Side-chain changes in a minibinder against an HxlR family regulator

The target is an HxlR family transcriptional regulator from Euryarchaeota.

Target sequence: MKNHCKDACLCPITGIIDVVAKKWSVCIVSLLGSYECMRFNEIKRELTGISPKSLSDRLRELHREGLIHKKVYAEVPLRVEYSLTEDGRCLFEALKPLMEWVTERRSTT

Starting binder sequence: SKEFIKLMKKLFKKYEKKILKEAKKFIESEDEYEKLTDSELISKFLSQLKALIPEDKDTIDDAIDAAKGLALDEFWDLFAEASQ

Predicted structure:
């Protein structure tokens, strides 16, 4: 296990981590895992302080990486919904221990 | 953005199905344009509309001007609002 810690200090960051590590990306994935699907303004309201530009950029990046669906319904009014893909759901599950740690840390410190 | 909604409502009155169909097609292919800025994507979509409905090109040109500065998904939200 100590060798694993040393290797983790030099762990290469490749592809997907560049997207996931950006500000707000983890929050967006966590939110979409909790609410099944959401529209742009619903996401923006839940993420207090995010600019429309930042949210738009993050959603495009997550969609490009295959982590979220962007579903368009050509109805009146036009409806665009975001949800997790299967791969995005796997990421959400992988993030749960981190979110639990963060939550427990705030309640004990 | 009130001006954008007003202009788009005029277009929706005449061309609702055509505009919605084109918007769906464009949004579904946005990944193909990964190197474009939000402003360039918005302009690209509205220019495609202008090609589809040349009879109202002036209204679309005004809509292009009114959409300046919008984030991409902010633009789509206003577009959706105008469609109702």
């Amino acid at each position: 296990m100590k060798n694993h810690c040393k290797d983790a200090c030099l762990c290469p960051i490749t592809g997907i981590i560049d997207v996931v590590a950006k500000k707000w990306s983890v929050c967006i994935v966590s939110l979409l895992g909790s609410y099944e699907c959401m529209r742009f303004n619903e996401i923006k309201r839940e993420l207090t302080g995010i600019s429309p530009k930042s949210l738009s950029d993050r959603l495009r990046e997550l969609h490009r990486e295959g982590l979220i669906h962007k579903k368009v319904y050509a109805e009146v009014p036009l409806r665009v919904e975001y949800s997790l893909t299967e791969d995005g759901r796997c990421l959400f599950e992988a993030l749960k221990p981190l979110m639990e740690w963060v939550t427990e840390r705030r309640s004990t410190t | 953005s009130k001006e954008f909604i007003k202009l788009m409502k005029k277009l929706f009155k005449k061309y609702e199905k055509k505009i919605l169909k084109e918007a769906k097609k464009f949004i579904e292919s946005e990944d193909e344009y990964e190197k474009l800025t939000d402003s360039e994507l918005i302009s690209k979509f509205l220019s495609q509309l202008k090609a589809l409905i040349p009879e109202d090109k002036d209204t679309i040109d005004d809509a292009i001007d009114a959409a300046k500065g919008l984030a991409l998904d902010e633009f789509w939200d206003l577009f959706a609002e105008a469609s109702q």

All structures and binding effects described here are computed predictions rather than measurements.

1. The first mutant is D73M+F79M. In binder helix 4, D73 lies against target F40 and S56, forms a salt bridge with target K70 and hydrogen-bonds to target Y82, while F79 rests on target L78. With these changes, the binder is predicted to grip the target about the same, so the starting design remains the current lead. M73 trades the salt bridge and the bond to Y82 for packing on that ring, and M79 only grazes L78. Nonpolar contact may offset the lost polar bonds.

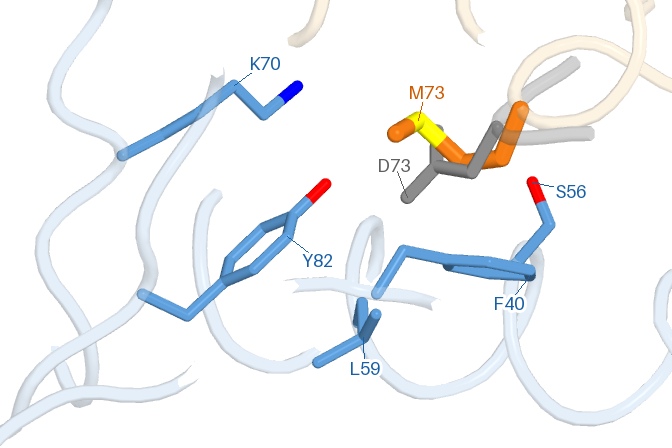
D73M is shown with target F40, S56, L59, K70 and Y82, with the old side chain gray, the new one orange and target residues blue. In every panel, a dashed line is a polar contact in that particular model; a bond that most other predictions lack is treated as absent in the text.

2. E74R+A80S alters two helix 4 residues that touch target P52 and L78, respectively. Versus the current lead, this mutant is predicted to be about as good a binder, and it is not kept. Both contacts persist, and S80 adds a hydrogen bond to the L78 backbone with no evident net benefit.

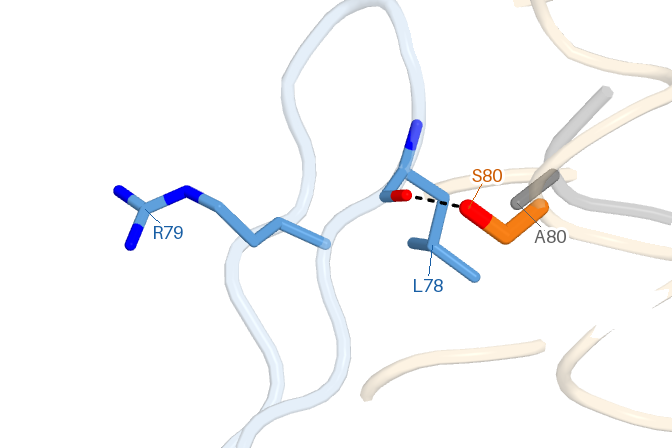
A80S is shown beside target L78 and R79.

3. In D38L+E74D, binder D38 of helix 2 starts with salt bridges to target K53 and R60, near the like charge of target D57, and E74 touches target P52. The computed outcome for engagement of the target is a large loss. The mutant cannot be placed reliably. Removing an acid from a basic patch is a plausible cause, but shortening residue 74 may also contribute.

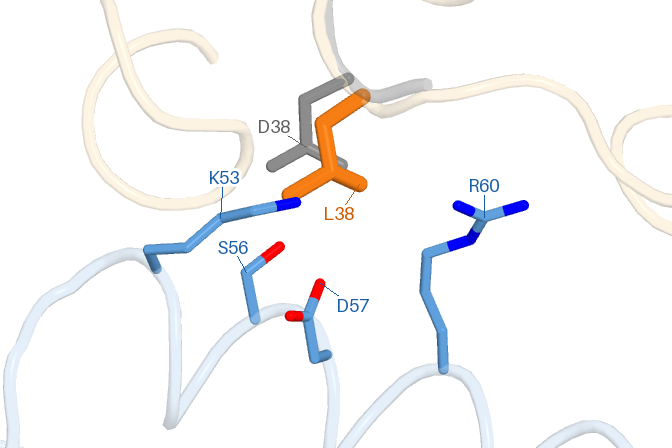
D38L is overlaid on the earlier design's pose, near target K53, S56, D57 and R60.

4. L72G removes a helix 4 side chain that only brushes target S56 and R60. Against the current lead, it is expected to lose on binding. No dependable pose emerges, though glycine may loosen the start of the helix that carries binder D73 and E74.

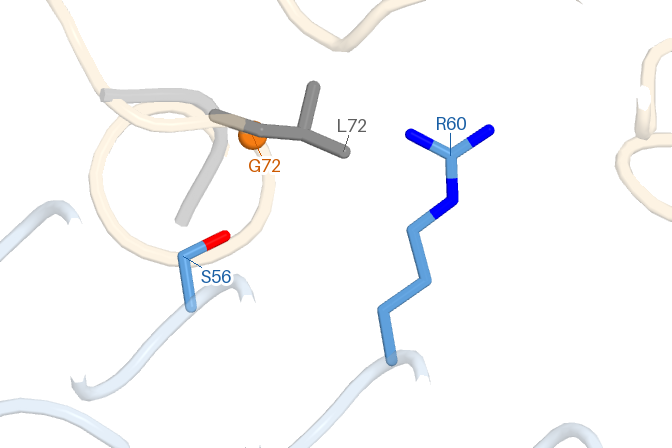
L72G is shown with target S56 and R60.

5. E16V+S83W replaces binder E16, which sits against target V76, and S83, which hydrogen-bonds to the backbone of target L78. As for this pair, the binder ends up binding far worse in the prediction. Its placement is uncertain. Tryptophan lacks the serine hydroxyl and may crowd the target loop, while valine suits helix 1 poorly, so either could be responsible.

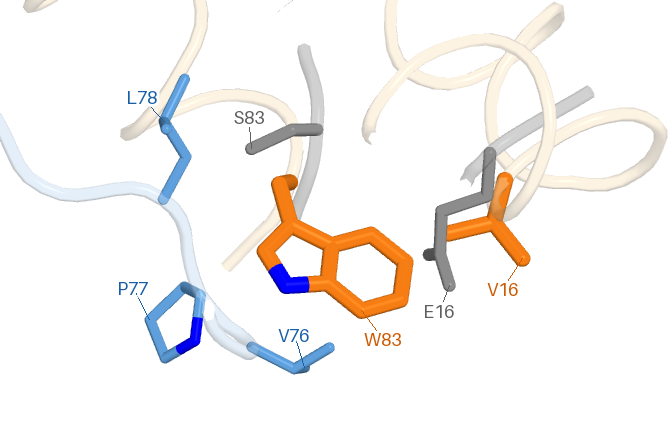
S83W and E16V are shown around target V76, P77 and L78.

6. E16Q swaps the helix 1 acid that touches target V76 for an amide. With E16Q, the binder is predicted to grip the target far better, and this mutant becomes the current lead. Q16 still touches V76. Elsewhere, binder E28 gains contact with target V72, and binder D31 loses its hydrogen bond to target H63. A neutral side chain of similar size may sit more comfortably by a largely nonpolar loop that also carries target E75, although the contacts alone do not explain so large a gain.

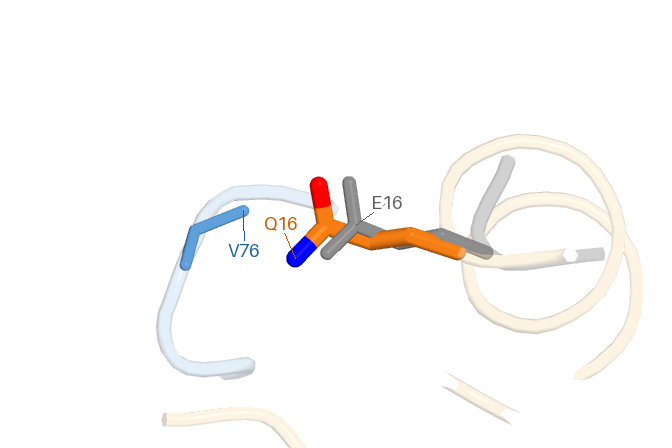
E16Q is shown next to target V76.

7. W76I changes a helix 4 tryptophan in marginal contact with target K70 and V80. Versus the current lead, the mutant is modelled as the weaker binder. I76 settles against V80, but binder E28 leaves target V72. The large ring may matter more for supporting the binder's own helices than for touching the target.

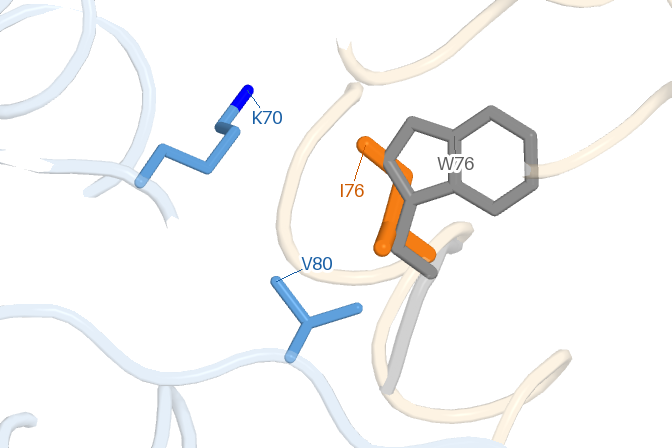
W76I is shown with target K70 and V80.

8. D73E lengthens the binder acid that lies against target F40, hydrogen-bonds to target S56 and Y82, and pairs with target K70. The predicted outcome for target engagement is a loss. Of these contacts, E73 retains only F40, although the bond from binder D31 to target H63 returns. Because methionine is tolerated in mutant 1, fit at this site appears to count for more than charge alone.

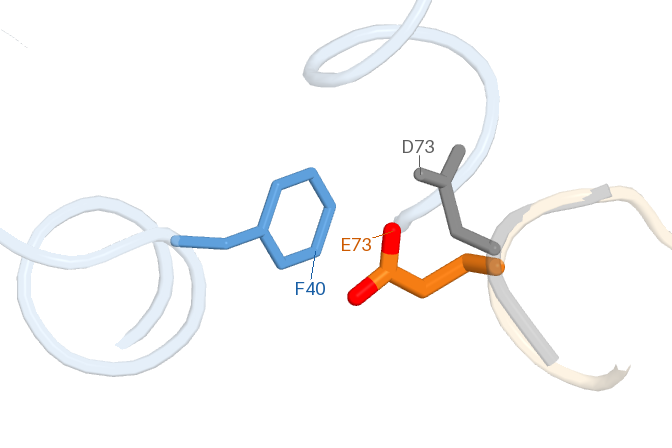
D73E is shown by target F40, with the old binder overlaid on the new pose.

9. L72F enlarges a binder residue that, in the current lead, rests on target R60 and has a backbone hydrogen bond with target S56. Against that lead, L72F is expected to lose on binding. F72 keeps both interactions, and binder E30 gains a salt bridge to R60, so the contacts do not account for the decline. Taken with L72G, the result suggests that leucine's size suits this position.

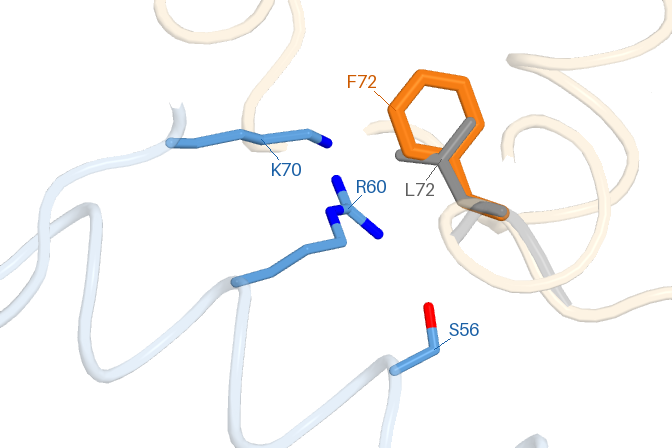
L72F is shown with target S56, R60 and K70.

10. T37Q+Q84Y alters binder loop residue T37, which skims target R60, and the terminal Q84, which lies on target P77. As for these changes, the binder ends up with far worse predicted binding. Q37 makes no lasting target contact, while Y84 stays on P77. Binder D73 loses its packing on target Y82, and binder D31 regains target H63. A disturbance around D73 may matter, but neither change can be singled out.

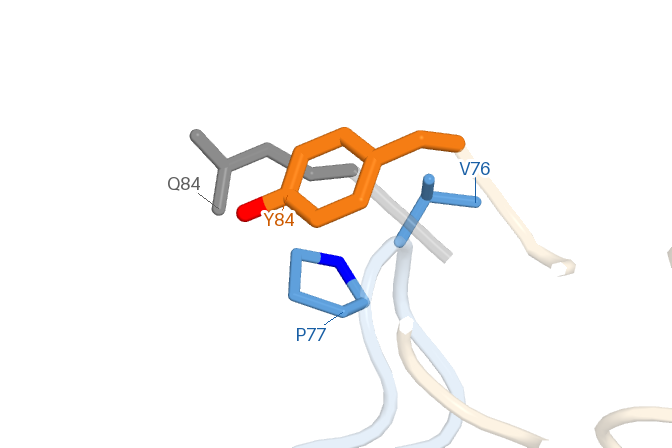
Q84Y is shown beside target V76 and P77.

11. L70M affects a residue in the loop before binder helix 4 that has no persistent contact with the target. With L70M, the binder is computed to grip the target far worse. M70 also stays out of contact, and the only gain is the bond from binder D31 to target H63. The interface offers no explanation, though altered packing within the binder is possible.

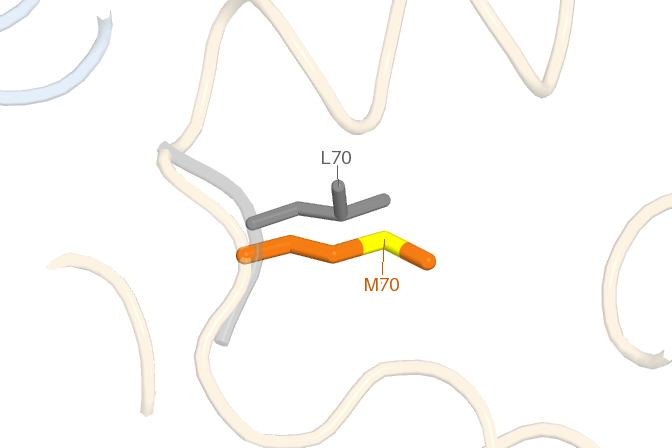
L70M is shown with no target residue near enough to draw.

12. A71G removes a methyl group from the same binder loop, where alanine lightly touches target P52, K53 and S56. Versus the current lead, this mutant is predicted to be much the weaker binder. G71 grazes only S56, and binder E28 loses target V72. A more flexible loop may position helix 4 less firmly.

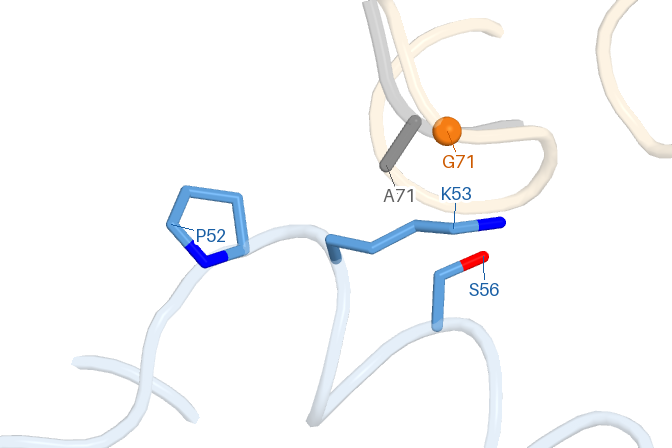
A71G is shown with target P52, K53 and S56.

13. K24N shortens a helix 1 side chain that lies across target V72 and A74. The modelled outcome for engagement is a large loss. N24 reaches only A74. Binder I27 loses target K70 and binder E28 loses target V72, although binder L20 picks up target V76. Lysine's long hydrocarbon stem probably provides nonpolar coverage that asparagine cannot.

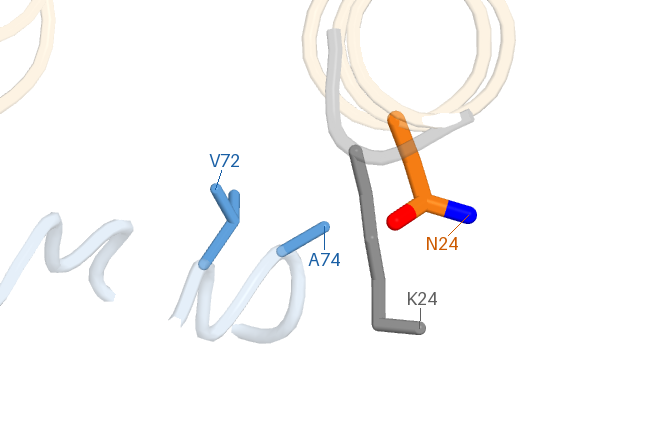
K24N is shown against target V72 and A74.

14. E40Q+A51K changes two residues in binder helix 2, neither in regular contact with the target. Against the current lead, the pair is expected to tie on binding, and it is not carried forward. Both new residues stay clear of the target, while binder D31 regains target H63. Their position outside the interface probably makes the shift in charge tolerable.

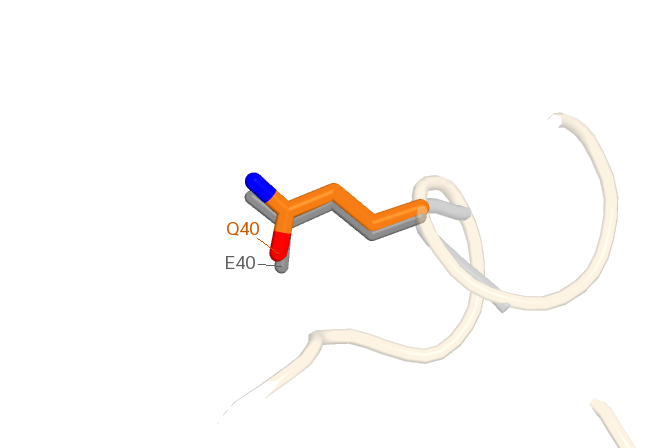
E40Q is shown with no target residue in drawing range.

15. E74F puts an aromatic ring where the binder's glutamate touches target F40 and P52. As for E74F, the binder ends up binding far worse in the model. F74 keeps both contacts, but binder L72 and D73 each lose a hydrogen bond to target S56, and binder E28 leaves target V72. This ring may shift the start of helix 4 without repaying the cost.

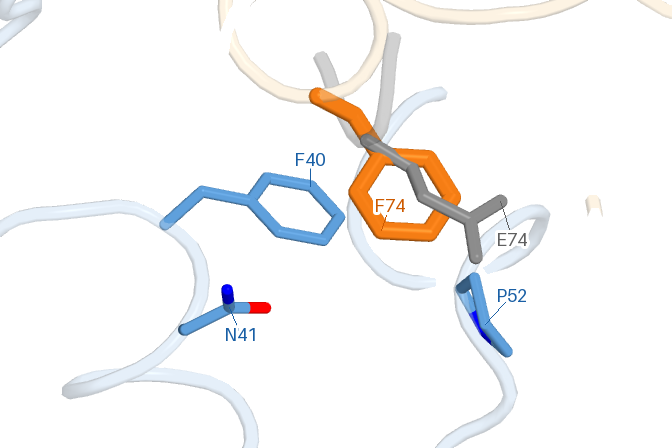
E74F is shown with target F40, N41 and P52.

16. E28G removes a helix 1 side chain that leans on target V72. With E28G, the binder is predicted to grip the target worse. That contact disappears, as does the backbone hydrogen bond between binder L72 and target S56. Lost packing and glycine's low helix preference may both contribute.

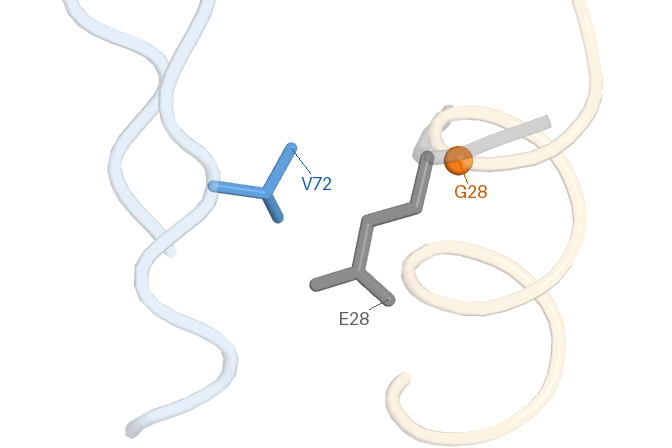
E28G is shown near target V72.

17. Q84E adds a negative charge to the binder's last residue, which touches target P77. Versus the current lead, the mutant is computed to be an equally good binder, or nearly so, and the lead stands. E84 remains on P77, and binder D31 regains target H63. The proline contact seems indifferent to whether an amide or an acid supplies it.

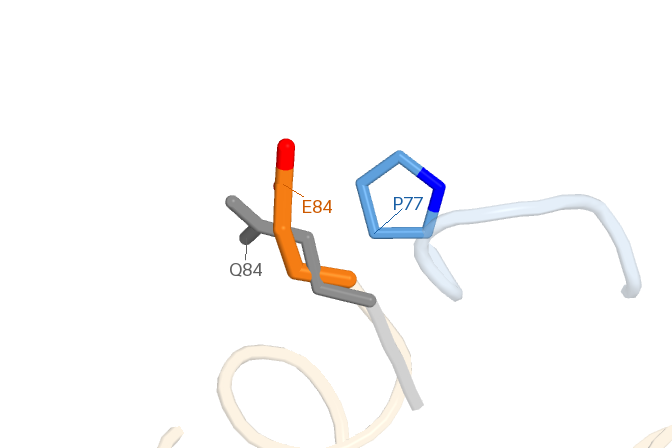
Q84E is shown beside target P77.

18. E74Y+F79V replaces binder E74, which contacts target F40 and P52, and F79, which contacts target L78. The predicted outcome for engagement is an improvement, and this mutant becomes the current lead. Y74 keeps both contacts and adds a backbone hydrogen bond with target S56, while V79 only brushes L78. Binder D73 loses a hydrogen bond to S56 but gains target R60, and binder L20 gains target E75. The contrast with E74F suggests that an aromatic ring alone is insufficient. The tyrosine hydroxyl, the smaller residue 79 or both may allow better seating.

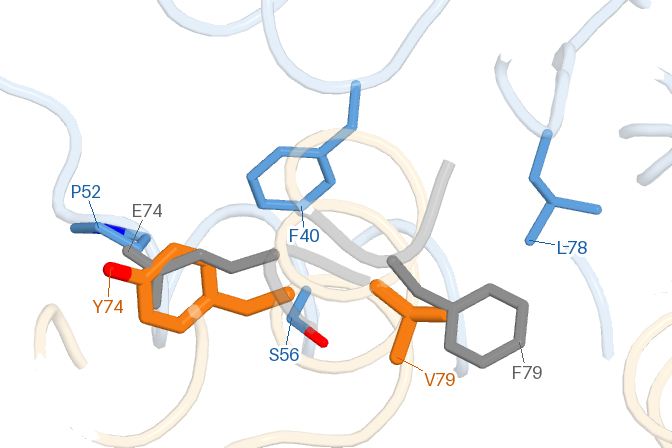
E74Y and F79V are shown with target F40, P52, S56 and L78.

19. L20F+L36V alters binder L20 of helix 1, which nestles among target A74, E75 and L78, and loop residue L36, which just reaches target R60. Against the current lead, the pair is expected to lose heavily on binding. The binder adopts a different pose, in which neither new residue holds a target contact. Phenylalanine may be too bulky for the target loop, though an effect of L36V cannot be excluded.

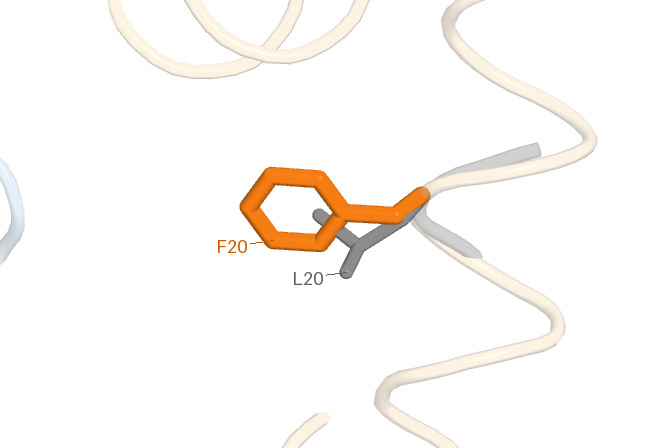
L20F is shown with the old binder overlaid on the new pose and no target residue close enough to draw.

The best design overall is mutant 18, which carries E16Q+E74Y+F79V. It is predicted to bind far better than the starting design, and its interface is modelled with confidence.

Final binder sequence: SKEFIKLMKKLFKKYQKKILKEAKKFIESEDEYEKLTDSELISKFLSQLKALIPEDKDTIDDAIDAAKGLALDYFWDLVAEASQ

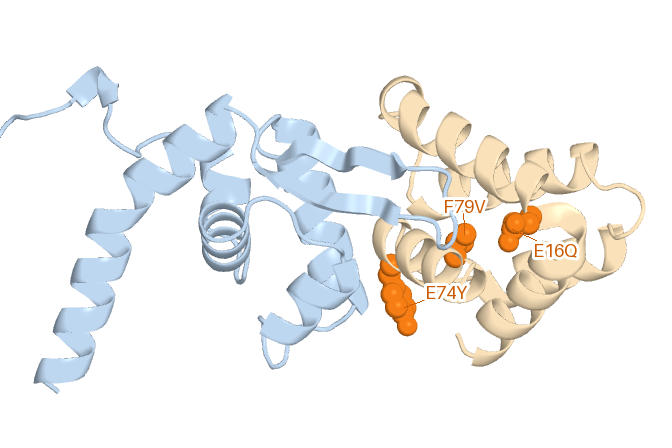
The final complex is shown with the target pale blue, the binder pale orange and the side chains changed by E16Q+E74Y+F79V as orange spheres.

The predictions favor a binder that meets this target mainly through helices 1 and 4. Helix 1 follows the target strand and loop from K70 to L78. It does best with neutral glutamine at 16 against target V76, leucine at 20, and side chains large enough at 24, 27 and 28 to cover target V72. Acids at binder positions 30 and 38 pair with target K70 and R60, respectively.

In helix 4, the favored residues are leucine at 72 against target R60 and a short acid at 73 among target F40, S56, K70 and Y82, where methionine is also tolerated alongside F79M. Tyrosine at 74, over target F40 and P52, is favored in combination with valine at 79. Small residues at binder positions 80 and 83 meet target L78.

The predictions argue against glycine at binder positions 28, 71 or 72, asparagine at 24, glutamate at 73, and phenylalanine as a lone change at 72 or 74. They also favor keeping binder L70 and W76, whose replacement lowers predicted binding even though they make little or no contact with the target.